Scientist: What surface does this minibinder cover on its target, the FCP1 homology domain-containing protein from Albugo?

The target sequence is: MDECLIHSIFQHENMFRRYPLYEDSFEILTSEGERAIVNKRPGLDAFLKEAAKSFDLYVFTAGLRVYGEPILDALDPKRTIFKGRFYREDCVWRDGFYLKDLRVVREDLSRVVLVDNNLLSFVLQPRNGIPVPNFIDDANDRALESLTRVLNSLLDCDDVRPHLDHLFRVANCLAEHHLAISVNHELRN

The starting binder is: DDDDDDDDDDDLRARLELLNELFNKLMRLLFDSDDDDDEFDEDEFGEIVAEAWEELNKQIKEMEQ

A model of the two together, with the target as the first chain:
């Protein structure tokens, strides 16, 4: 979620004065009293609305619920876009990392994709991942337009995993850098 | 077998952070190079990704020297 679809800047920090430069933002207040400005990736609302026509949308974040819930409540106040919300509490803790196990969404992963900017998110099912670049505040970012083209190319696939593995080669990358070992250990549970 | 894994965890985390940073830069280049063309060219995309992985592995290898 953070640096993928949105970027948050907490107001109590002496941080860069960038919010006069970025218009598509909103403010949240966490249950712990923290305020943050949330920048929306260009085209986010249109992307979510269009993707919901062909996909069942879920949010899976390694962020805490206290932080993520007010953001998602602002993005989807009527709960009509996302069919489920998964937070840090839904992640698998392993070797100092919060890993995303897509099987909390479905047991059959042949038609499940995870969109994320962090390779660590793909470790448990690297063949189901669509990597995207980080977002912070670039108003000219067009990554969601390209992502839409990738997603549309999957609509006719019976199994997305061979197609995504060919496109992005995430599984090969993780194996070459010895990150697949964590996946094998986890699977023995 | 787990006795020396503390040093491996620190090394693993440092490698993951570098890999993730380089991968993000490469994904940025890939997504920015998706031009105004009307269609998604899957073969061109795959070639760019393959070149990106080769550069990433080169940089990791240089770090490990």
């Amino acid at each position: 979620m953070d640096e993928c679809l949105i970027h948050s800047i907490f107001q109590h920090e002496n941080m860069f004065r960038r919010y006069p430069l970025y218009e598509d933002s909103f403010e949240i207040l966490t249950s712990e009293g923290e305020r943050a400005i949330v920048n929306k990736r260009p085209g986010l609302d249109a992307f979510l609305k269009e993707a919901a026509k062909s996909f069942d949308l879920y949010v899976f974040t390694a962020g805490l619920r206290v932080y993520g819930e007010p953001i998602l409540d602002a993005l989807d106040p009527k709960r009509t876009i996302f069919k489920g919300r998964f937070y840090r509490e839904d992640c698998v803790w392993r070797d100092g990392f919060y890993l995303k196990d897509l099987r909390v969404v479905r047991e059959d992963l042949s038609r499940v994709v995870l969109v994320d900017n962090n390779l660590l998110s793909f470790v448990l099912q690297p063949r189901n991942g669509i990597p995207v670049p980080n977002f912070i505040d670039d108003a000219n970012d067009r990554a969601l337009e390209s992502l839409t083209r990738v997603l549309n190319s999957l609509l006719d696939c019976d199994d997305v995993r061979p197609h995504l593995d060919h496109l992005f080669r995430v599984a090969n990358c993780l194996a070459e850098h010895h990150l697949a070992i964590s996946v094998n250990h986890e699977l023995r549970n | 077998d787990d006795d020396d894994d503390d040093d491996d965890d620190d090394d693993l985390r440092a490698r993951l952070e570098l890999l993730n940073e380089l991968f993000n830069k490469l994904m940025r280049l890939l997504f920015d190079s998706d031009d105004d063309d009307d269609e998604f060219d899957e073969d061109e995309f795959g070639e760019i990704v393959a070149e990106a992985w080769e550069e990433l592995n080169k940089q990791i290898k240089e770090m490990e020297q």

Colleague: Mostly helices and loops, mixing hydrophobic, polar and charged side chains. Structures and binding outcomes alike are computer predictions, not measurements. The starting binder has no reliable placement there.

Scientist: What does changing binder aspartate 34 to leucine do?

Colleague: It ranks higher and becomes the running best. Leu34, in the first helix, rests against target Ser146, and its backbone hydrogen-bonds to target Arg149. A nonpolar side chain probably suits this spot better than a carboxylate.

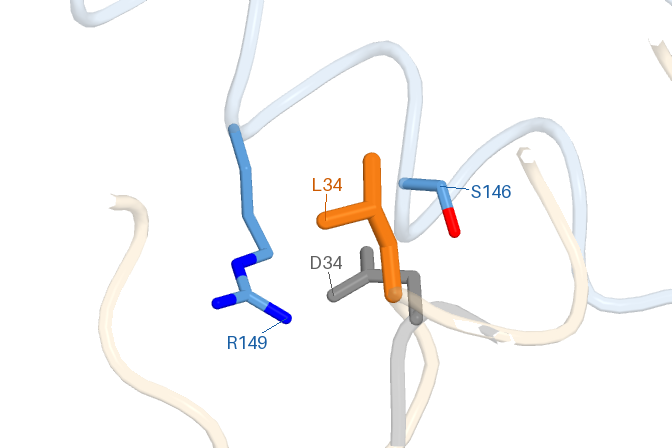
Aspartate 34 to leucine beside target Ser146 and Arg149, with the old side chain gray, the new orange and target residues blue. Only one of the repeated predictions is pictured each time, with dashes for its possible hydrogen bonds; a bond that most other predictions lack is treated as absent in the text.

Scientist: And aspartate 43 to glutamine, in the second helix?

Colleague: Predicted binding is unchanged, so Asp43 stays. Its hydrogen bond to target His166 disappears, while binder Trp53 meets target Arg169. That bond seems dispensable.

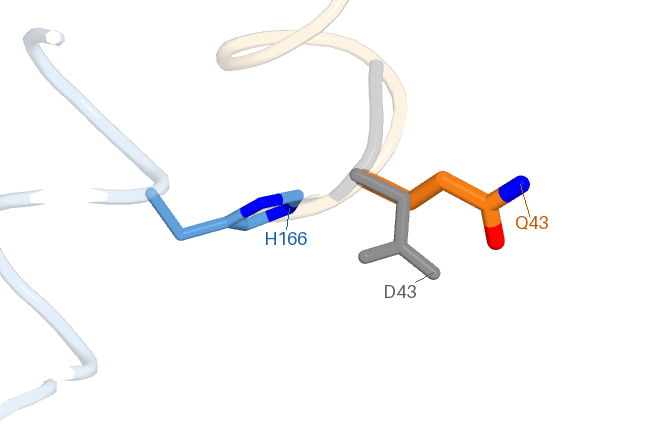
Aspartate 43 to glutamine near target His166.

Scientist: What about arginine 28 to glycine, in the first helix?

Colleague: The design ranks about level and is not kept. Arginine lies against target Pro133, hydrogen-bonds to the Asn134 backbone and forms a salt bridge with Asp141; glycine only grazes Pro133. Relieving repulsion from target Arg41 may offset those losses.

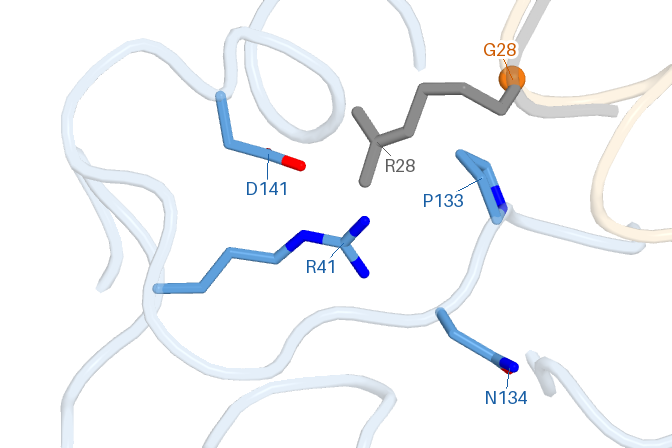
Arginine 28 to glycine among target Arg41, Pro133, Asn134 and Asp141.

Scientist: Arginine 13 to lysine, earlier in that helix?

Colleague: It scores alongside the running best, which stands. Lysine still touches target Phe97 but loses arginine's hydrogen bond to the Gly96 backbone.

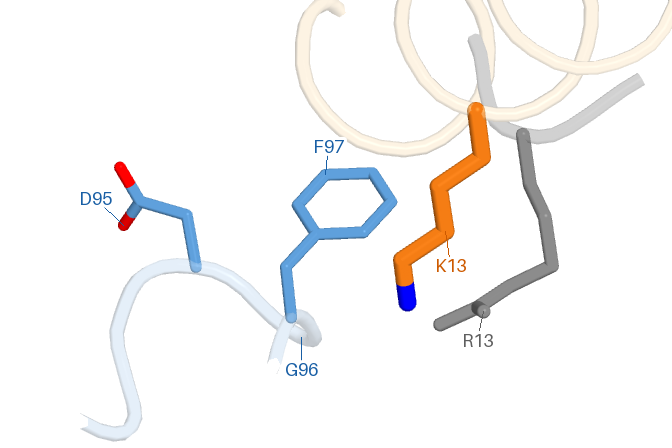
Arginine 13 to lysine beside target Gly96 and Phe97.

Scientist: How does leucine 16 to isoleucine fare?

Colleague: Predicted binding holds steady, and leucine remains. Both isomers cover target Phe97 and Leu120; isoleucine also reaches Leu179, without evident benefit.

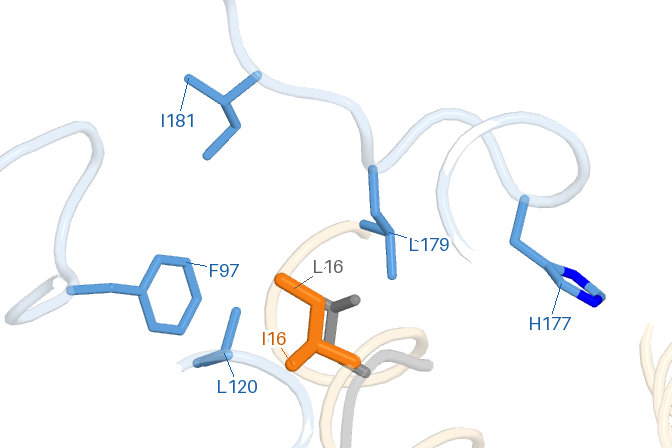
Leucine 16 to isoleucine near target Phe97, Leu120 and Leu179.

Scientist: And phenylalanine 40 to serine, in the connecting loop?

Colleague: That is predicted to destabilize the complex, so it is dropped. The ring sits against target Val150, Ser153 and Leu167; with serine, the binder's placement becomes uncertain. A small hydroxyl presumably cannot replace this hydrophobic anchor.

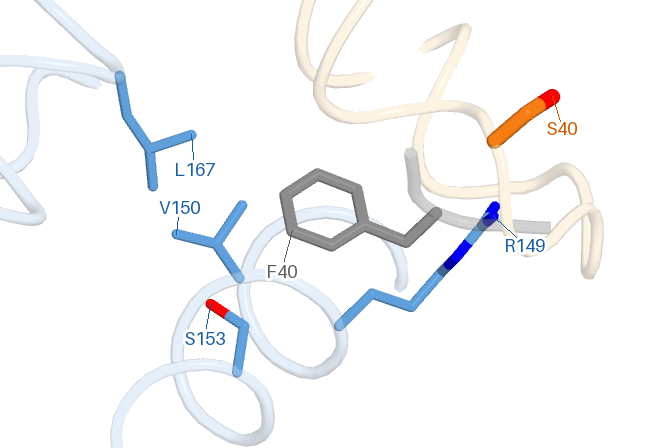
Phenylalanine 40 to serine, overlaid on the earlier pose, near target Val150, Ser153 and Leu167.

Scientist: Glutamate 42 to tryptophan, in the second helix?

Colleague: The ranking hardly moves, and glutamate stays. Tryptophan keeps contact with target Leu167 and trades a His163 hydrogen bond for Arg149, Val150 and Ser153. Binder Phe40 loses those last two, so one ring may simply displace another.

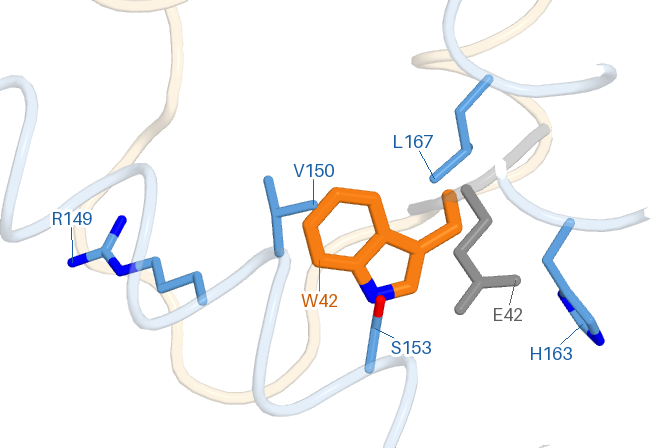
Glutamate 42 to tryptophan among target Arg149, Val150, Ser153, His163 and Leu167.

Scientist: What about arginine 13 to phenylalanine?

Colleague: Predicted binding is unchanged, leaving arginine in place. Like lysine, phenylalanine touches target Phe97 without bonding to Gly96, suggesting that neither that bond nor the charge is essential.

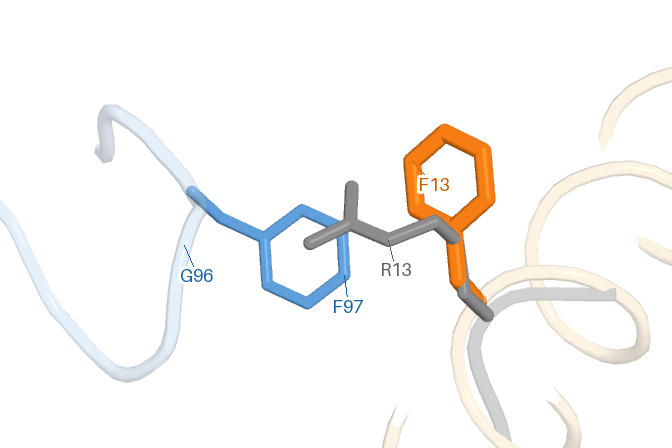
Arginine 13 to phenylalanine beside target Gly96 and Phe97.

Scientist: And aspartate 35 to alanine, near the first helix's end?

Colleague: It scores far above the running best and replaces it. The salt bridge to target Arg142 goes, but alanine still touches that residue, and its backbone now hydrogen-bonds to Arg142 and Ser146. Binder Phe40 also gains target Arg149. The smaller side chain may let the helix settle closer.

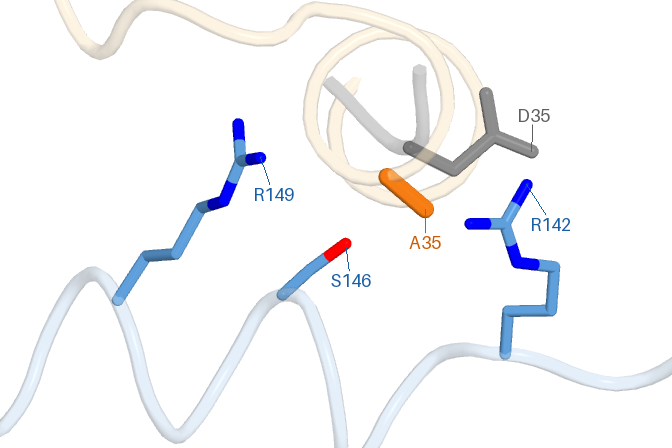
Aspartate 35 to alanine near target Arg142, Ser146 and Arg149.

Scientist: Leucine 19 to glutamate, midway along that helix?

Colleague: Predicted binding is reduced, so leucine stays. It nestles against target Leu119, Cys173 and His177, whereas glutamate merely brushes His177 and Leu179. This largely nonpolar patch probably disfavors a charge.

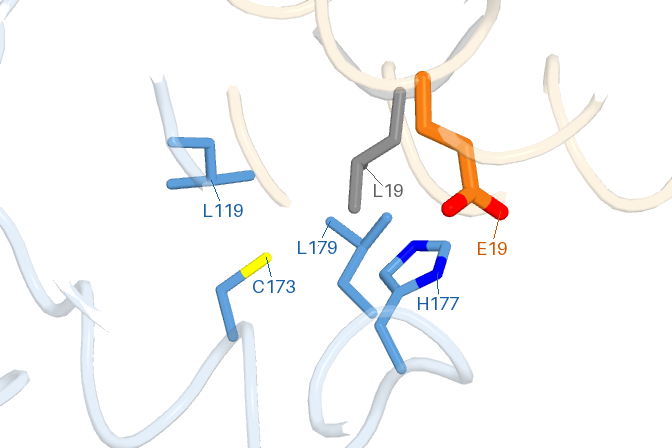
Leucine 19 to glutamate among target Leu119, Cys173, His177 and Leu179.

Scientist: What does lysine 61 to tyrosine do?

Colleague: It ranks about the same and is set aside. Late in the second helix, lysine only skims target Glu176, and tyrosine finds no lasting partner.

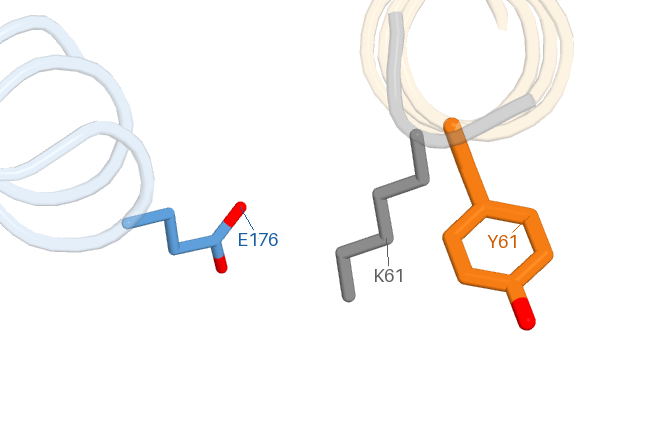
Lysine 61 to tyrosine near target Glu176.

Scientist: And alanine 35 to methionine?

Colleague: That design scores far below the running best and is discarded. Methionine touches target Arg142, Glu145 and Ser146, but alanine's backbone hydrogen bonds vanish, as does binder Asp36's salt bridge to target Arg142. Alanine outranks both larger residues here, which suggests that size matters.

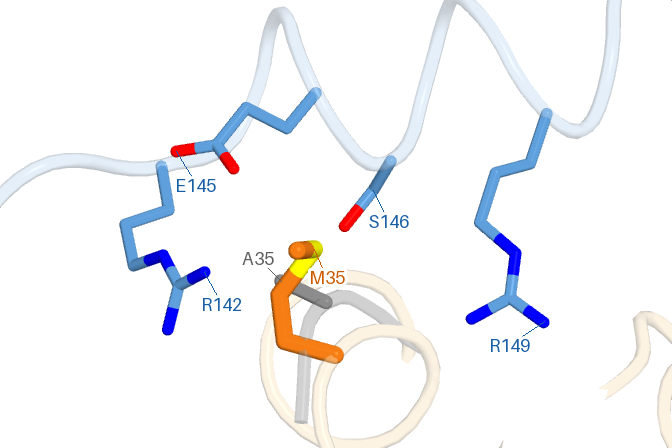
Alanine 35 to methionine beside target Arg142, Glu145 and Ser146.

Scientist: What about arginine 15 to leucine together with leucine 16 to tryptophan?

Colleague: The pair leaves predicted binding about level, and neither is kept. Leu15 reaches target Leu179, where arginine had no stable contact. Trp16 adds target Leu119, Val123 and Leu174 to leucine's partners, but binder Leu19 loses target Cys173 and His177. Gains and losses may cancel.

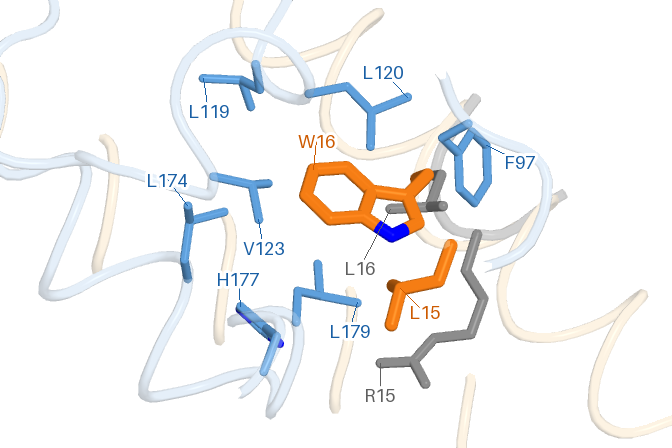
Arginine 15 to leucine and leucine 16 to tryptophan near target Phe97, Leu119, Val123 and Leu179.

Scientist: And aspartate 1 to asparagine with leucine 12 to tyrosine?

Colleague: Together they are predicted to strengthen binding, and both enter the running best. Position 1 stays clear of the target either way. Unlike leucine, Tyr12 in the first helix lies against target Phe97 and Leu179 and hydrogen-bonds to the latter's backbone. A ring bearing a hydroxyl plausibly suits that patch, though neither substitution is tested alone.

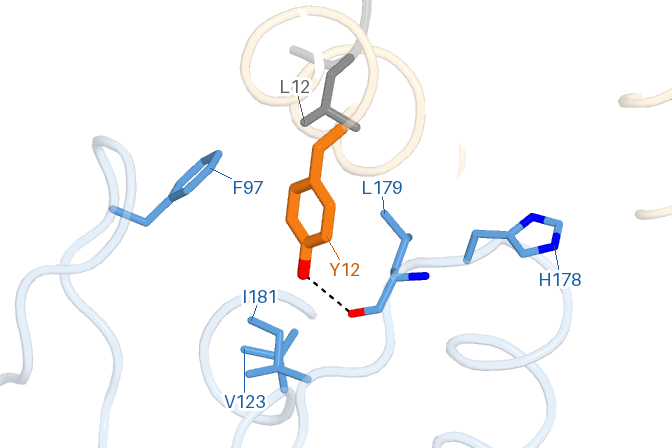
Leucine 12 to tyrosine near target Phe97 and Leu179.

Scientist: Isoleucine 48 to asparagine, in the second helix?

Colleague: Predicted binding is improved, and Asn48 is carried forward. Neither side chain steadily touches the target. Elsewhere, binder Arg15 shifts from the backbone of target His177 to its side chain and to Leu179, while other contacts fade. The contacts do not clearly explain the gain.

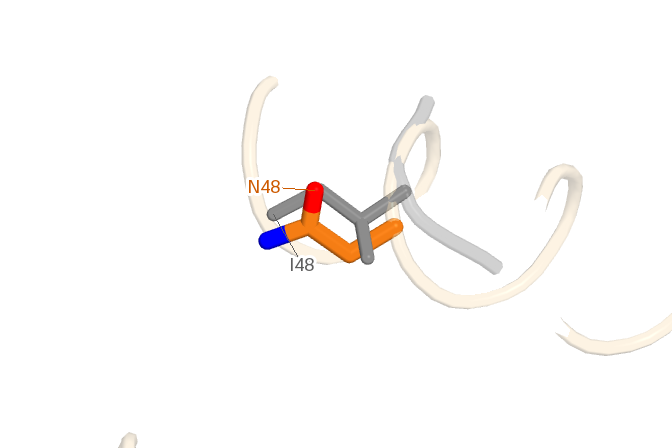
Isoleucine 48 to asparagine, with no target residue close enough to draw.

Scientist: How about leucine 34 to glutamine?

Colleague: It ranks lower, so leucine remains. Glutamine keeps the contact with target Ser146 and the backbone hydrogen bond to Arg149, but no longer lies against that arginine. As with aspartate, a polar side chain seems less suitable here.

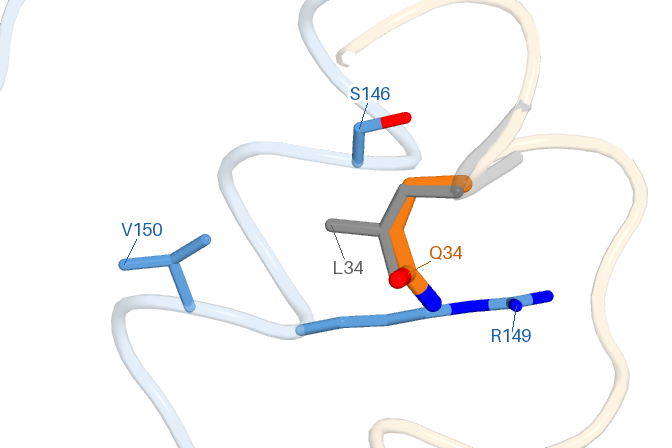
Leucine 34 to glutamine beside target Ser146, Arg149 and Val150.

Scientist: And tyrosine 12 to alanine with phenylalanine 45 to tyrosine?

Colleague: The combination is predicted to weaken binding greatly and is rejected. Ala12 loses tyrosine's hold on target Phe97 and Leu179, while either ring at position 45, in the second helix, touches target Phe168. Losing Tyr12 is a plausible cause, but the added hydroxyl at 45 could also contribute.

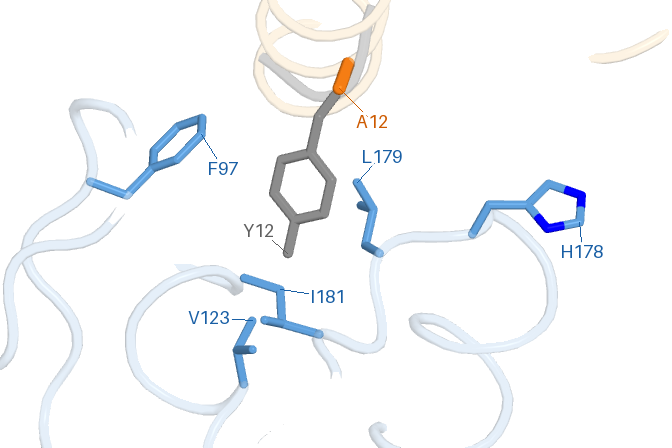
Tyrosine 12 to alanine near target Phe97 and Leu179.

Scientist: Which design is best overall?

Colleague: The one carrying Asn1, Tyr12, Leu34, Ala35 and Asn48. It ranks far above the start, with a confidently predicted interface.

Its sequence is: NDDDDDDDDDDYRARLELLNELFNKLMRLLFDSLADDDEFDEDEFGENVAEAWEELNKQIKEMEQ

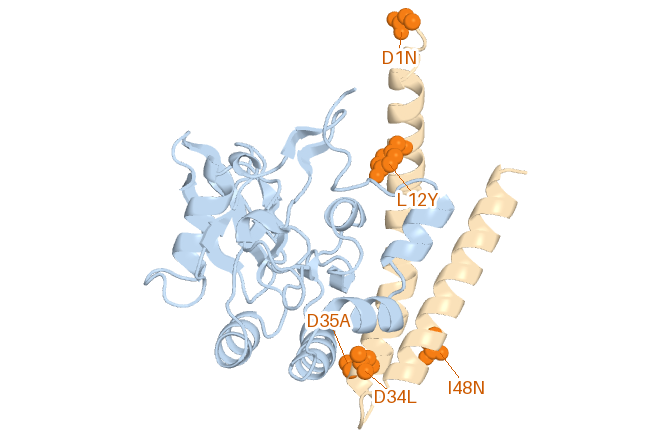
The final complex, with the target pale blue, the binder pale orange and side chains that differ from the start as orange spheres.

Scientist: So what does this target want from a binder?

Colleague: The predictions favor a small residue at binder position 35, with its backbone bonding to target Arg142 and Ser146, and a nonpolar leucine at 34 against target Arg149. They favor hydrophobic anchors at 40, over target Val150 and Leu167, and at 19, against target Leu119 and His177. Tyrosine at 12 appears to suit target Phe97 and Leu179, though that evidence comes from paired substitutions, and asparagine at 48 is preferred for unclear reasons.

Binder positions 13, 16, 28, 42, 43 and 61 tolerate the replacements tried, and extra contacts alone do not ensure better predicted binding. The predictions argue against bulk at 35, polar side chains at 34, a negative charge at 19 and a small polar residue at 40.